The target is a glyoxalase from a Bacteroidota bacterium.

Target sequence: MNRTEDLLKLRPKLRRIKNELNSTLVEKFQNSTLRPILKFQHDLLMLVFHTCLIKNKILFENLSESEKESTLTQLFQKELAFRNQSLGIIIGLFTLEEYSHFAQEPGAYTKRITAMLKQRILSTYDLV

Starting minibinder: PLTEKERDLLIRVGVIPTFDGKFQLIAGSKNSEAKESLRRLIEKFEESDPEAAEVFRKALAEIQ

A model of the two together, with the target as the first chain:
């Protein structure tokens, strides 16, 4: 077993990812590492979120768009199990090199990952 | 296989597929609420997306 090779093989190919010459290191990491991992983990993330809604007795479907956004922000801030599971699902699929890069700016990358997680969750409520 | 739309909607109403192609409630979800939500999805999609509606009918019949 080669952990790095296996992790890279699991990732879906994303057809519309472009890294431009002026892309920052954070944008390049987002496009080449974070987006494929978030897509791969999508169903698990949705299940983790649904479990959090059950625990907190939140009727998320019934909230307005602005209420959904603020509620999700509060869950990432106050529900440590949900926050840590959601981040861990993504970070746990990093190669050692990717983690070493993440660890150079952990606050900035955690903020970026959280924003991407919130948007991915919210986008599933645009379906109906 | 289920589409991404079908999986997203199922999870939202408290249902997941099993590895044998059936459906079950997510732990902690209430059966009556999940069934009501599935009936609404069936009604919503039966004309516009009959394949999705059939998925939701199977889930409605199979969850306990």
């Amino acid at each position: 077993m080669n952990r790095t090779e296996d992790l890279l093989k699991l990732r879906p190919k994303l057809r519309r990812i472009k890294n431009e010459l002026n892309s920052t290191l954070v944008e390049k990491f987002q496009n080449s590492t974070l987006r494929p991992i978030l897509k791969f983990q999508h169903d698990l993330l949705m299940l983790v979120f649904h479990t959090c809604l059950i625990k907190n007795k939140i009727l998320f479907e019934n909230l307005s768009e602005s209420e959904k956004e603020s509620t999700l922000t509060q869950l990432f801030q106050k529900e440590l199990a949900f926050r840590n599971q959601s981040l861990g699902i993504i970070i746990g699929l990093f190669t050692l090199e990717e983690y070493s890069h993440f660890a150079q700016e952990p606050g900035a990358y955690t903020k970026r990952i959280t924003a991407m997680l919130k948007q991915r969750i919210l986008s599933t409520y645009d379906l109906v | 296989p289920l589409t991404e739309k079908e999986r997203d909607l199922l999870i939202r109403v408290g249902v997941i597929p099993t590895f044998d192609g059936k459906f079950q409630l997510i732990a902690g979800s209430k059966n009556s609420e999940a069934k009501e939500s599935l009936r609404r999805l069936i009604e919503k999609f039966e004309e516009s997306d009959p394949e999705a509606a059939e998925v939701f009918r199977k889930a409605l019949a199979e969850i306990q």

All structures and outcomes here are computed predictions, and none has been confirmed by experiment.

Q: Is this binder improved by the replacement A27Y?

A: It appears not; predicted binding is about the same. Ala27, in a binder loop, only grazes the target's Ile54, and the much larger tyrosine does no more. The starting design remains the reference, meaning the best design so far, on which each round builds.

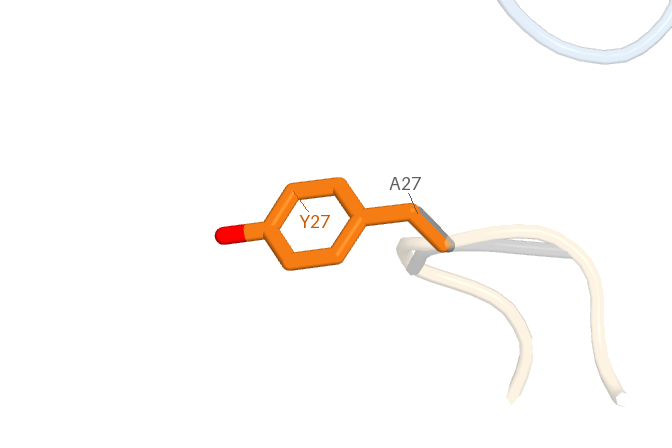
A27Y, with the old side chain gray and the new one orange; target residues, blue in close-ups, are too distant to be drawn here. Here and below, any dashes link polar atoms that lie close in one sampled model; a bond that most other predictions lack is treated as absent in the text.

Q: Would R7Y with K44L hurt how this binder sticks to the target?

A: Yes, the pair is predicted to hurt, and is dropped. In the reference, Arg7 of the binder's first helix forms a salt bridge with target Asp43, and Lys44 of its second helix rests against target Val128. The variant cannot be placed reliably on the target. Tyrosine lacks the charge for a salt bridge, but either replacement could be responsible.

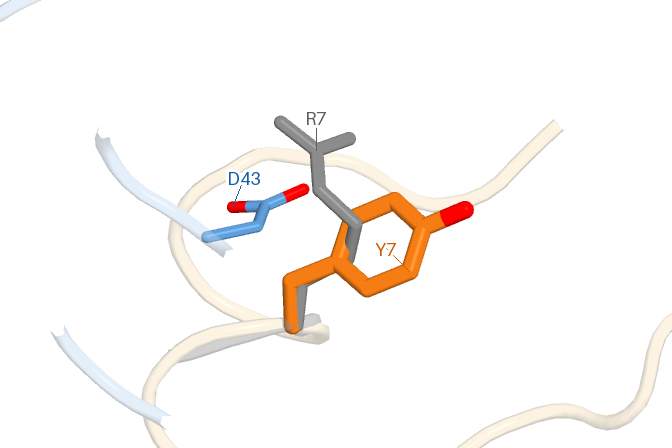
R7Y beside target Asp43, with the variant laid onto the earlier design's pose.

Q: Is the variant with L9M and I11Y worse at binding the target than the reference?

A: No, it is predicted to be better, and becomes the reference. In the first helix, binder Ile11 lay against target Met46, with a backbone hydrogen bond to His50. Tyr11 lies against the target's Asp43, Met46 and His50 and hydrogen-bonds to Asp43; a ring tipped with a hydroxyl seems to suit this partly greasy, partly polar patch. Binder Met9 only brushes target Leu127 and Val128, whereas Leu9 sat against Val128. Binder Arg12 also gains contact with target His50, while binder Ile26 trades His50 for Ile54. The contacts point toward the tyrosine, though this round does not isolate it.

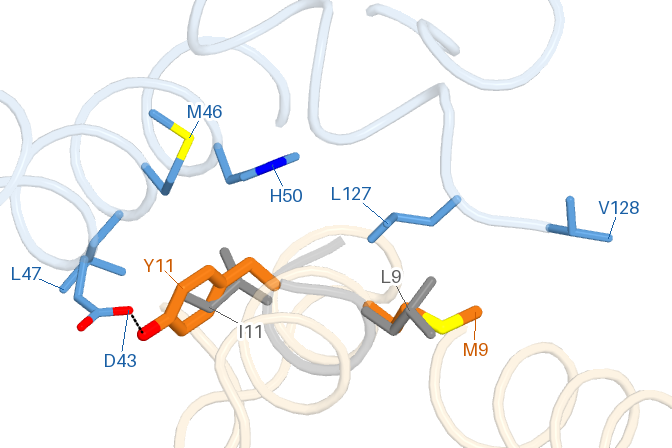
I11Y and L9M with target Asp43, Met46, Leu47, His50, Leu127 and Val128.

Q: Is the binder improved by K44L alone?

A: It appears not; predicted binding worsens sharply, so Lys44 stays. This lysine lies against target Val128, and with leucine no dependable pose emerges. Leucine ought to suit a valine neighbour, so that contact does not explain the loss. The lysine's charge or reach may matter.

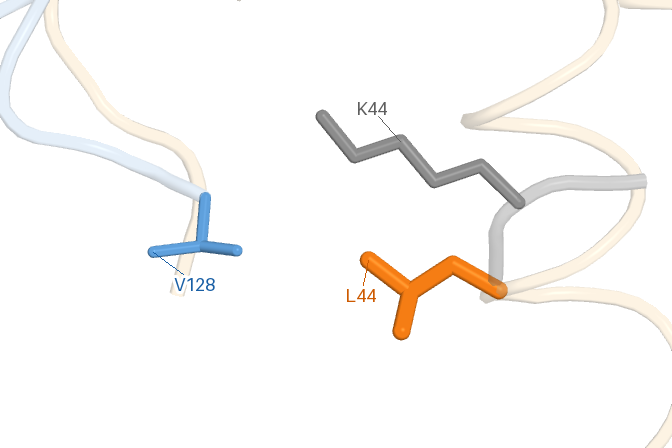
K44L near target Val128, with the variant laid onto the earlier design's pose.

Q: Would E4A with Y11R weaken the binder's hold?

A: Yes, the hold is predicted to weaken, and neither is kept. Binder Glu4, in the first helix, forms a salt bridge with target Lys39 and touches His42; alanine makes no lasting contact. Binder Arg11 forms a salt bridge with target Asp43, meets Met46 and Leu47, and has a backbone hydrogen bond to His50, but loses the tyrosine's packing against His50. Either loss could contribute.

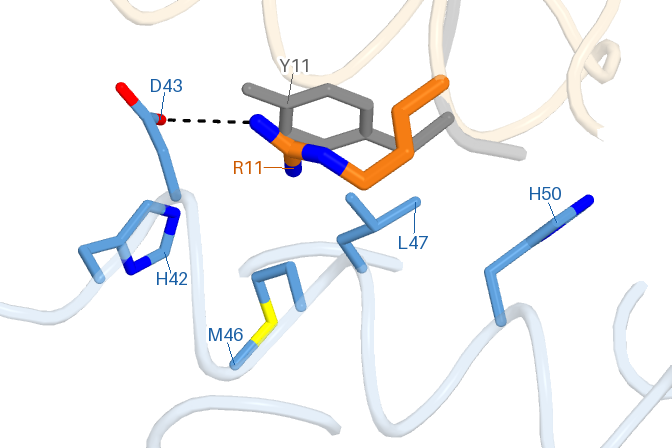
Y11R among target His42, Asp43, Met46, Leu47 and His50.

Q: Does the variant with E4A and S29A bind less well than the reference?

A: Yes, it is predicted to be far worse, and is discarded. Its position on the target becomes uncertain. The alanines remove binder Glu4's charge pairing with target Lys39 and the hydroxyl of binder Ser29, a loop residue that only skims target Ile54. The previous variant kept a pose despite E4A, which casts suspicion on S29A or the combination without settling the matter.

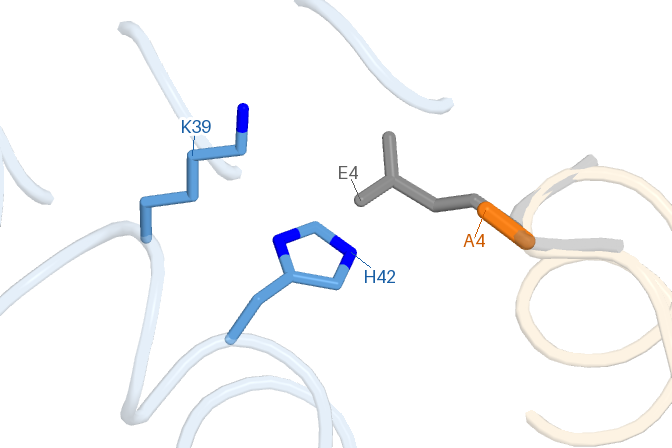
E4A beside target Lys39 and His42.

Q: Do K5N and I26V together improve the binder?

A: It appears not; modelled binding is much worse, and the reference stands. Binder Lys5, in the first helix, scarcely reaches target Leu127, while Ile26 in the binder's loop nestles against target Leu47 and Ile54. The variant has no trustworthy pose. The shorter valine may fill that hydrophobic patch less well, but its effect cannot be separated from that of K5N.

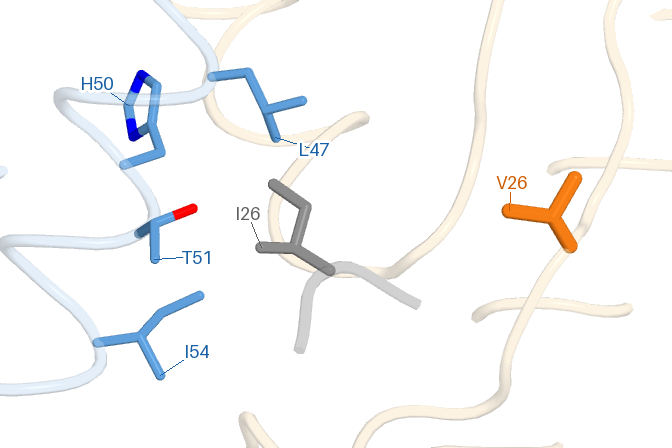
I26V laid onto the earlier design's pose, with target Leu47, His50, Thr51 and Ile54.

Q: Would I26F hurt binding?

A: No, it is predicted to have no real effect, so Ile26 stays. Phenylalanine keeps target Leu47 and exchanges Ile54 for His50 and Thr51. Binder Tyr11 and Ile16 gain contact with target Leu47, and binder Ser29 hydrogen-bonds to His50. However, binder Glu4, Arg7 and Tyr11 lose their packing against target His42, Asp43 and His50, respectively. The gains and losses plausibly cancel.

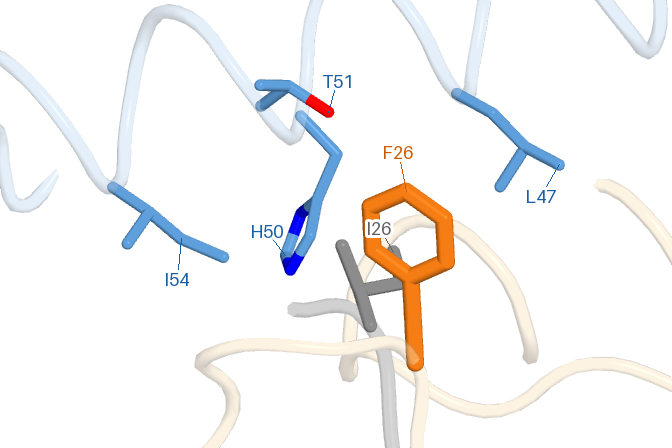
I26F with target Leu47, His50, Thr51 and Ile54.

Q: Is the D8I variant worse at binding than the reference?

A: Yes, it is predicted to be far worse, and is dropped. Binder Asp8, in the first helix, hydrogen-bonds to target His42 and rests on Thr124, though it also lies near the like charge of target Asp43. Isoleucine removes that repulsion along with the ability to form the hydrogen bond, and no reliable pose remains. The bond may matter more than the repulsion.

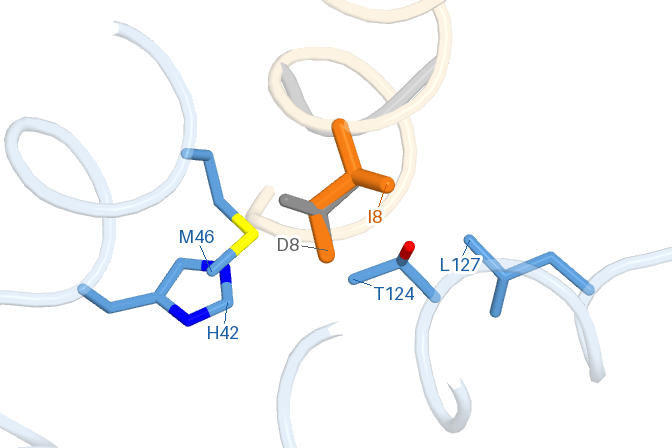
D8I laid onto the earlier design's pose, with target His42, Met46, Thr124 and Leu127.

Q: Is the binder improved by D8F?

A: It appears not; predicted binding falls steeply, and Asp8 is retained. Phenylalanine also cannot supply the hydrogen bond to target His42, and the binder's placement is again unresolved. With both branched and aromatic hydrophobes faring badly, this position seems to need a small polar group.

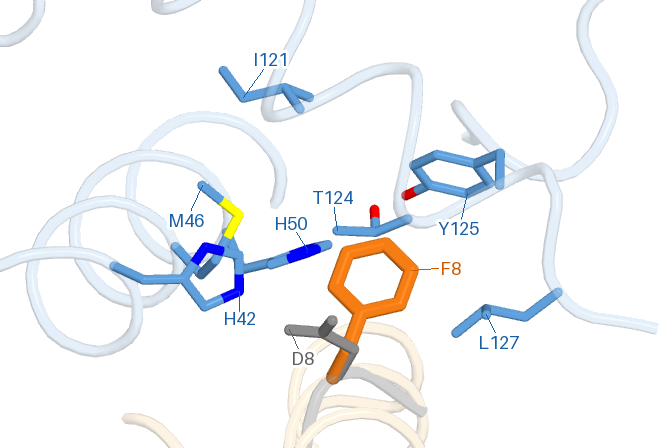
D8F laid onto the earlier design's pose, with target residues including His42, Met46, Thr124 and Tyr125.

Q: Would Y11R alone hurt how the binder sticks?

A: Yes, it is predicted to hurt, so Tyr11 stays. Arginine forms a salt bridge with target Asp43 and lies against Met46 and Leu47. But binder positions 11 and 12 both lose their packing against target His50, and binder Ile26 shifts from Ile54 back to His50. Y11R is therefore costly even without E4A, suggesting that the ring's fit is worth more here than an extra charge pair.

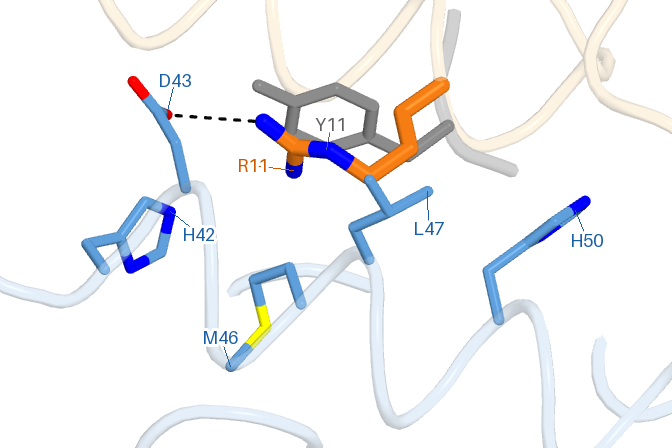
Y11R with target His42, Asp43, Met46, Leu47 and His50.

Q: Is the R12I variant a weaker binder than the reference?

A: Yes, it is computed to be much weaker, and is set aside. From the first helix, binder Arg12 lies against target His50, Glu61 and Tyr125, forms a salt bridge with Glu61 and hydrogen-bonds to the backbone of Thr124. The short, uncharged isoleucine side chain can make neither polar link, which probably explains why no convincing pose is found.

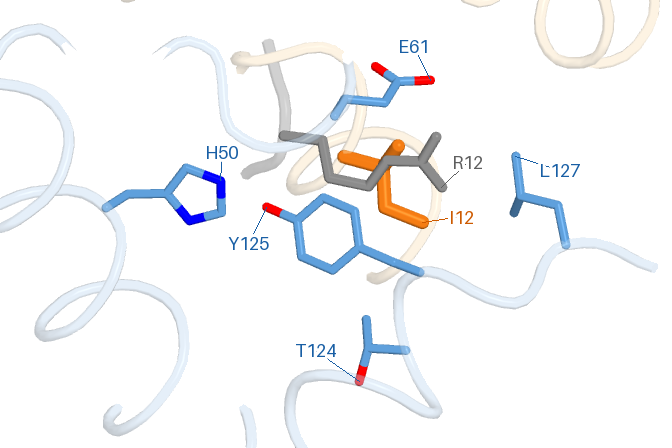
R12I with target His50, Glu61, Thr124, Tyr125 and Leu127.

Q: Is the binder improved by F45Y?

A: It appears so; predicted binding strengthens, and this becomes the reference. Phe45, in the binder's second helix, hardly meets Val128, the last residue of the target chain shown. Tyrosine settles against it and hydrogen-bonds to its backbone, while binder Met9 gains packing against target Leu127. The added hydroxyl seems to turn a glancing contact into an anchor.

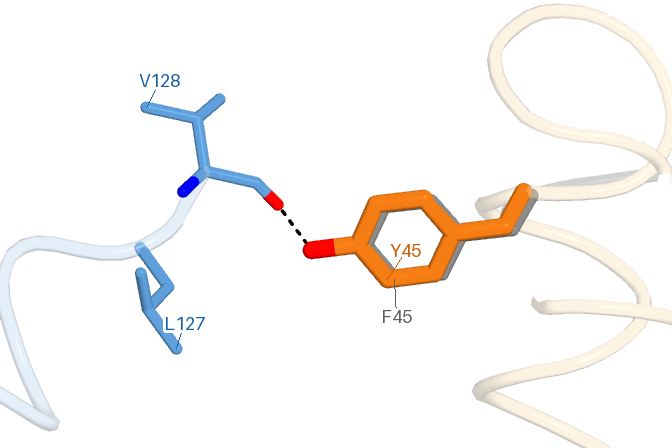
F45Y beside target Leu127 and Val128.

Q: Would M9L, V13A and F19E together hurt binding?

A: No, they are expected to help, and all are carried forward. Binder position 9 returns to leucine and keeps its contact with target Leu127. Positions 13, in the first helix, and 19, in a loop, have no lasting target contact before or after. Binder Ile26 gains target Thr51, but the contacts do not clearly explain the improvement or assign it to one replacement.

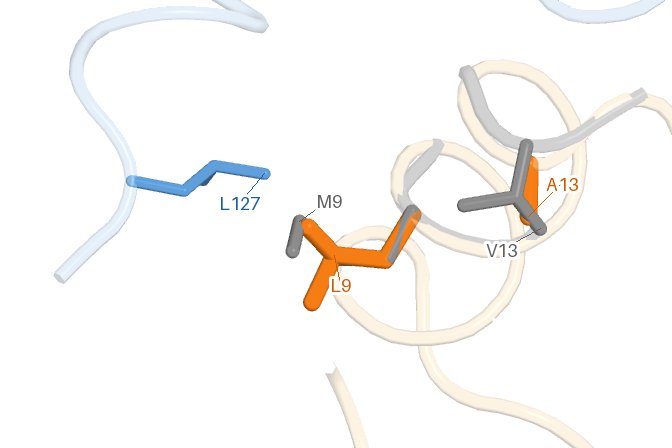
M9L and V13A with target Leu127.

Q: Is the S37R variant worse at binding than the reference?

A: No, it is predicted to be better, and takes over as the reference. Ser37, in the binder's second helix, makes no regular contact with the target, while the longer arginine just reaches Leu59 in a target loop. So faint a touch leaves the gain largely unexplained.

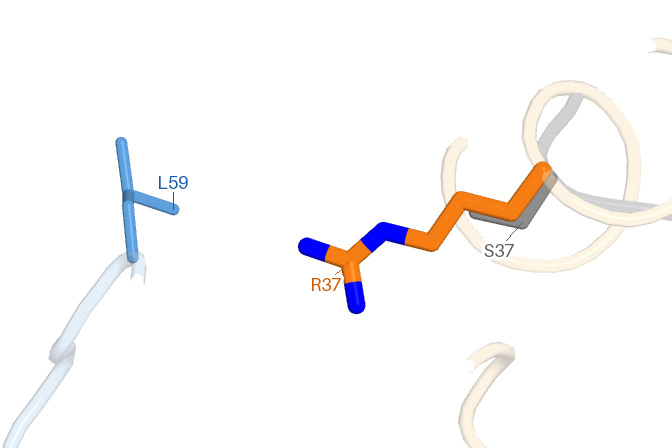
S37R near target Leu59.

Q: Does R7K improve the binder?

A: It appears not; modelled binding worsens, and Arg7 stays. Lysine keeps both the packing and the salt bridge with target Asp43, but binder Glu4 loses contact with target His42. Positive charge alone seems insufficient, perhaps because arginine's longer reach and broad tip position this end of the helix better.

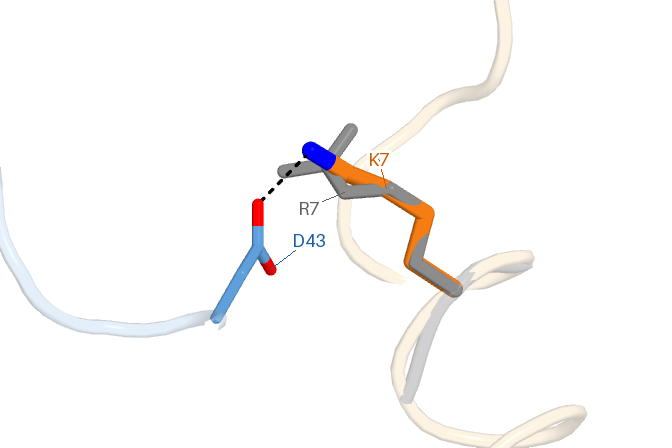
R7K beside target Asp43.

Q: Would R7F, A27E and S29L together loosen the binder's grip?

A: Yes, they are predicted to loosen it greatly, and none is kept. Phenylalanine cannot reproduce binder Arg7's salt bridge with target Asp43, while binder Ala27 and Ser29, which only brush target Ile54, give way to larger side chains. The variant cannot be placed with confidence. Losing the arginine fits the other results at position 7, but the loop replacements may share the blame.

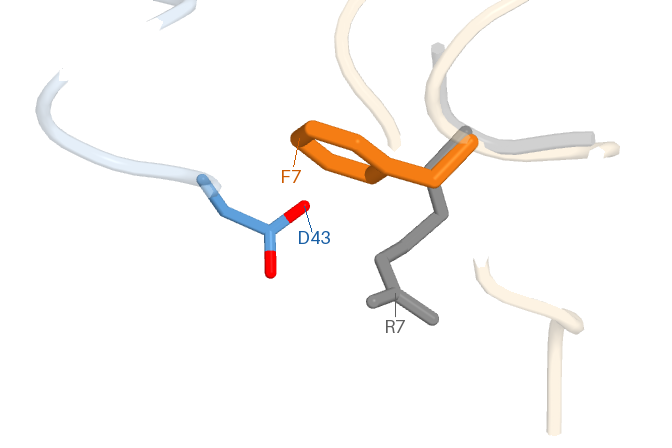
R7F beside target Asp43, with the variant laid onto the earlier design's pose.

Q: Is the K5I variant worse at binding than the reference?

A: Yes, it is predicted to be far worse, so Lys5 stays. The lysine only grazes target Leu127 and Val128, whereas isoleucine makes fuller contact with Leu127. The contacts do not explain the loss, though the lysine's charge may matter.

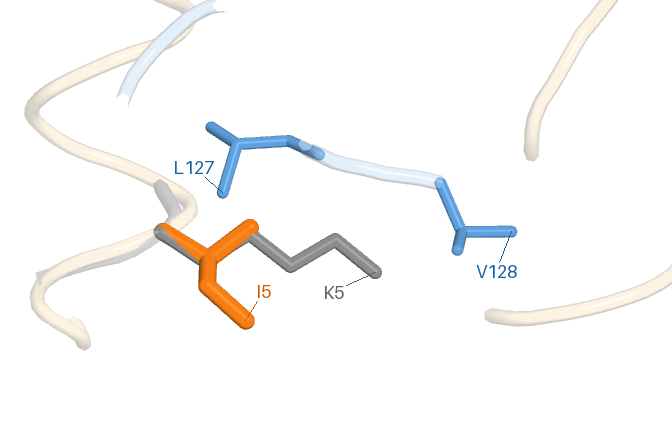
K5I beside target Leu127 and Val128.

The best design overall comes from the S37R round and is predicted to bind far better than the start, with a confidently modelled interface. It carries I11Y, V13A, F19E, S37R and F45Y.

Final sequence: PLTEKERDLLYRAGVIPTEDGKFQLIAGSKNSEAKERLRRLIEKYEESDPEAAEVFRKALAEIQ

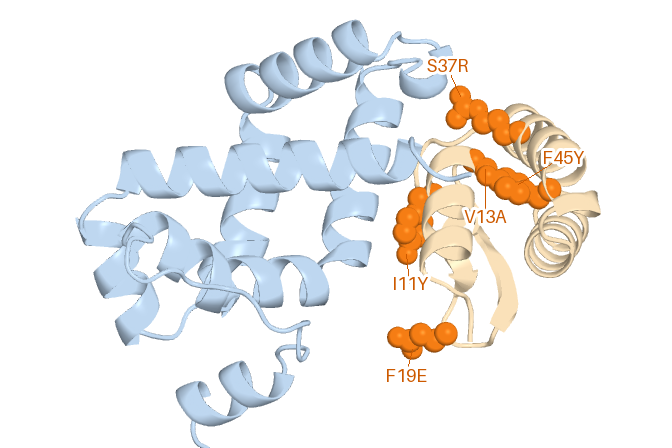
The whole final complex, with the target pale blue, the binder pale orange and the side chains that differ from the start as orange spheres.

Against this target, the predictions favor a first helix with closely matched polar side chains: Arg7 for target Asp43, Asp8 for target His42, and Arg12 for target Glu61 and the Thr124 backbone. Among them, Tyr11 covers target Met46 and His50 while hydrogen-bonding to Asp43. Binder Glu4 and Leu9 add contacts with target His42 and Leu127, respectively. Beyond that helix, the predictions favor a sizeable hydrophobe at binder position 26, isoleucine or phenylalanine, against target Leu47, and a tyrosine at 45 to bond with the backbone of target Val128. Binder Arg37 and the combination of Leu9, Ala13 and Glu19 are also favored, for less evident reasons.

The predictions argue against hydrophobic replacements at binder Asp8 and Arg12, against arginine at 11, and against exchanging Arg7 even for lysine. They also favor keeping binder Lys5 and Lys44, where a hydrophobic replacement is very costly despite the greasy target residues nearby.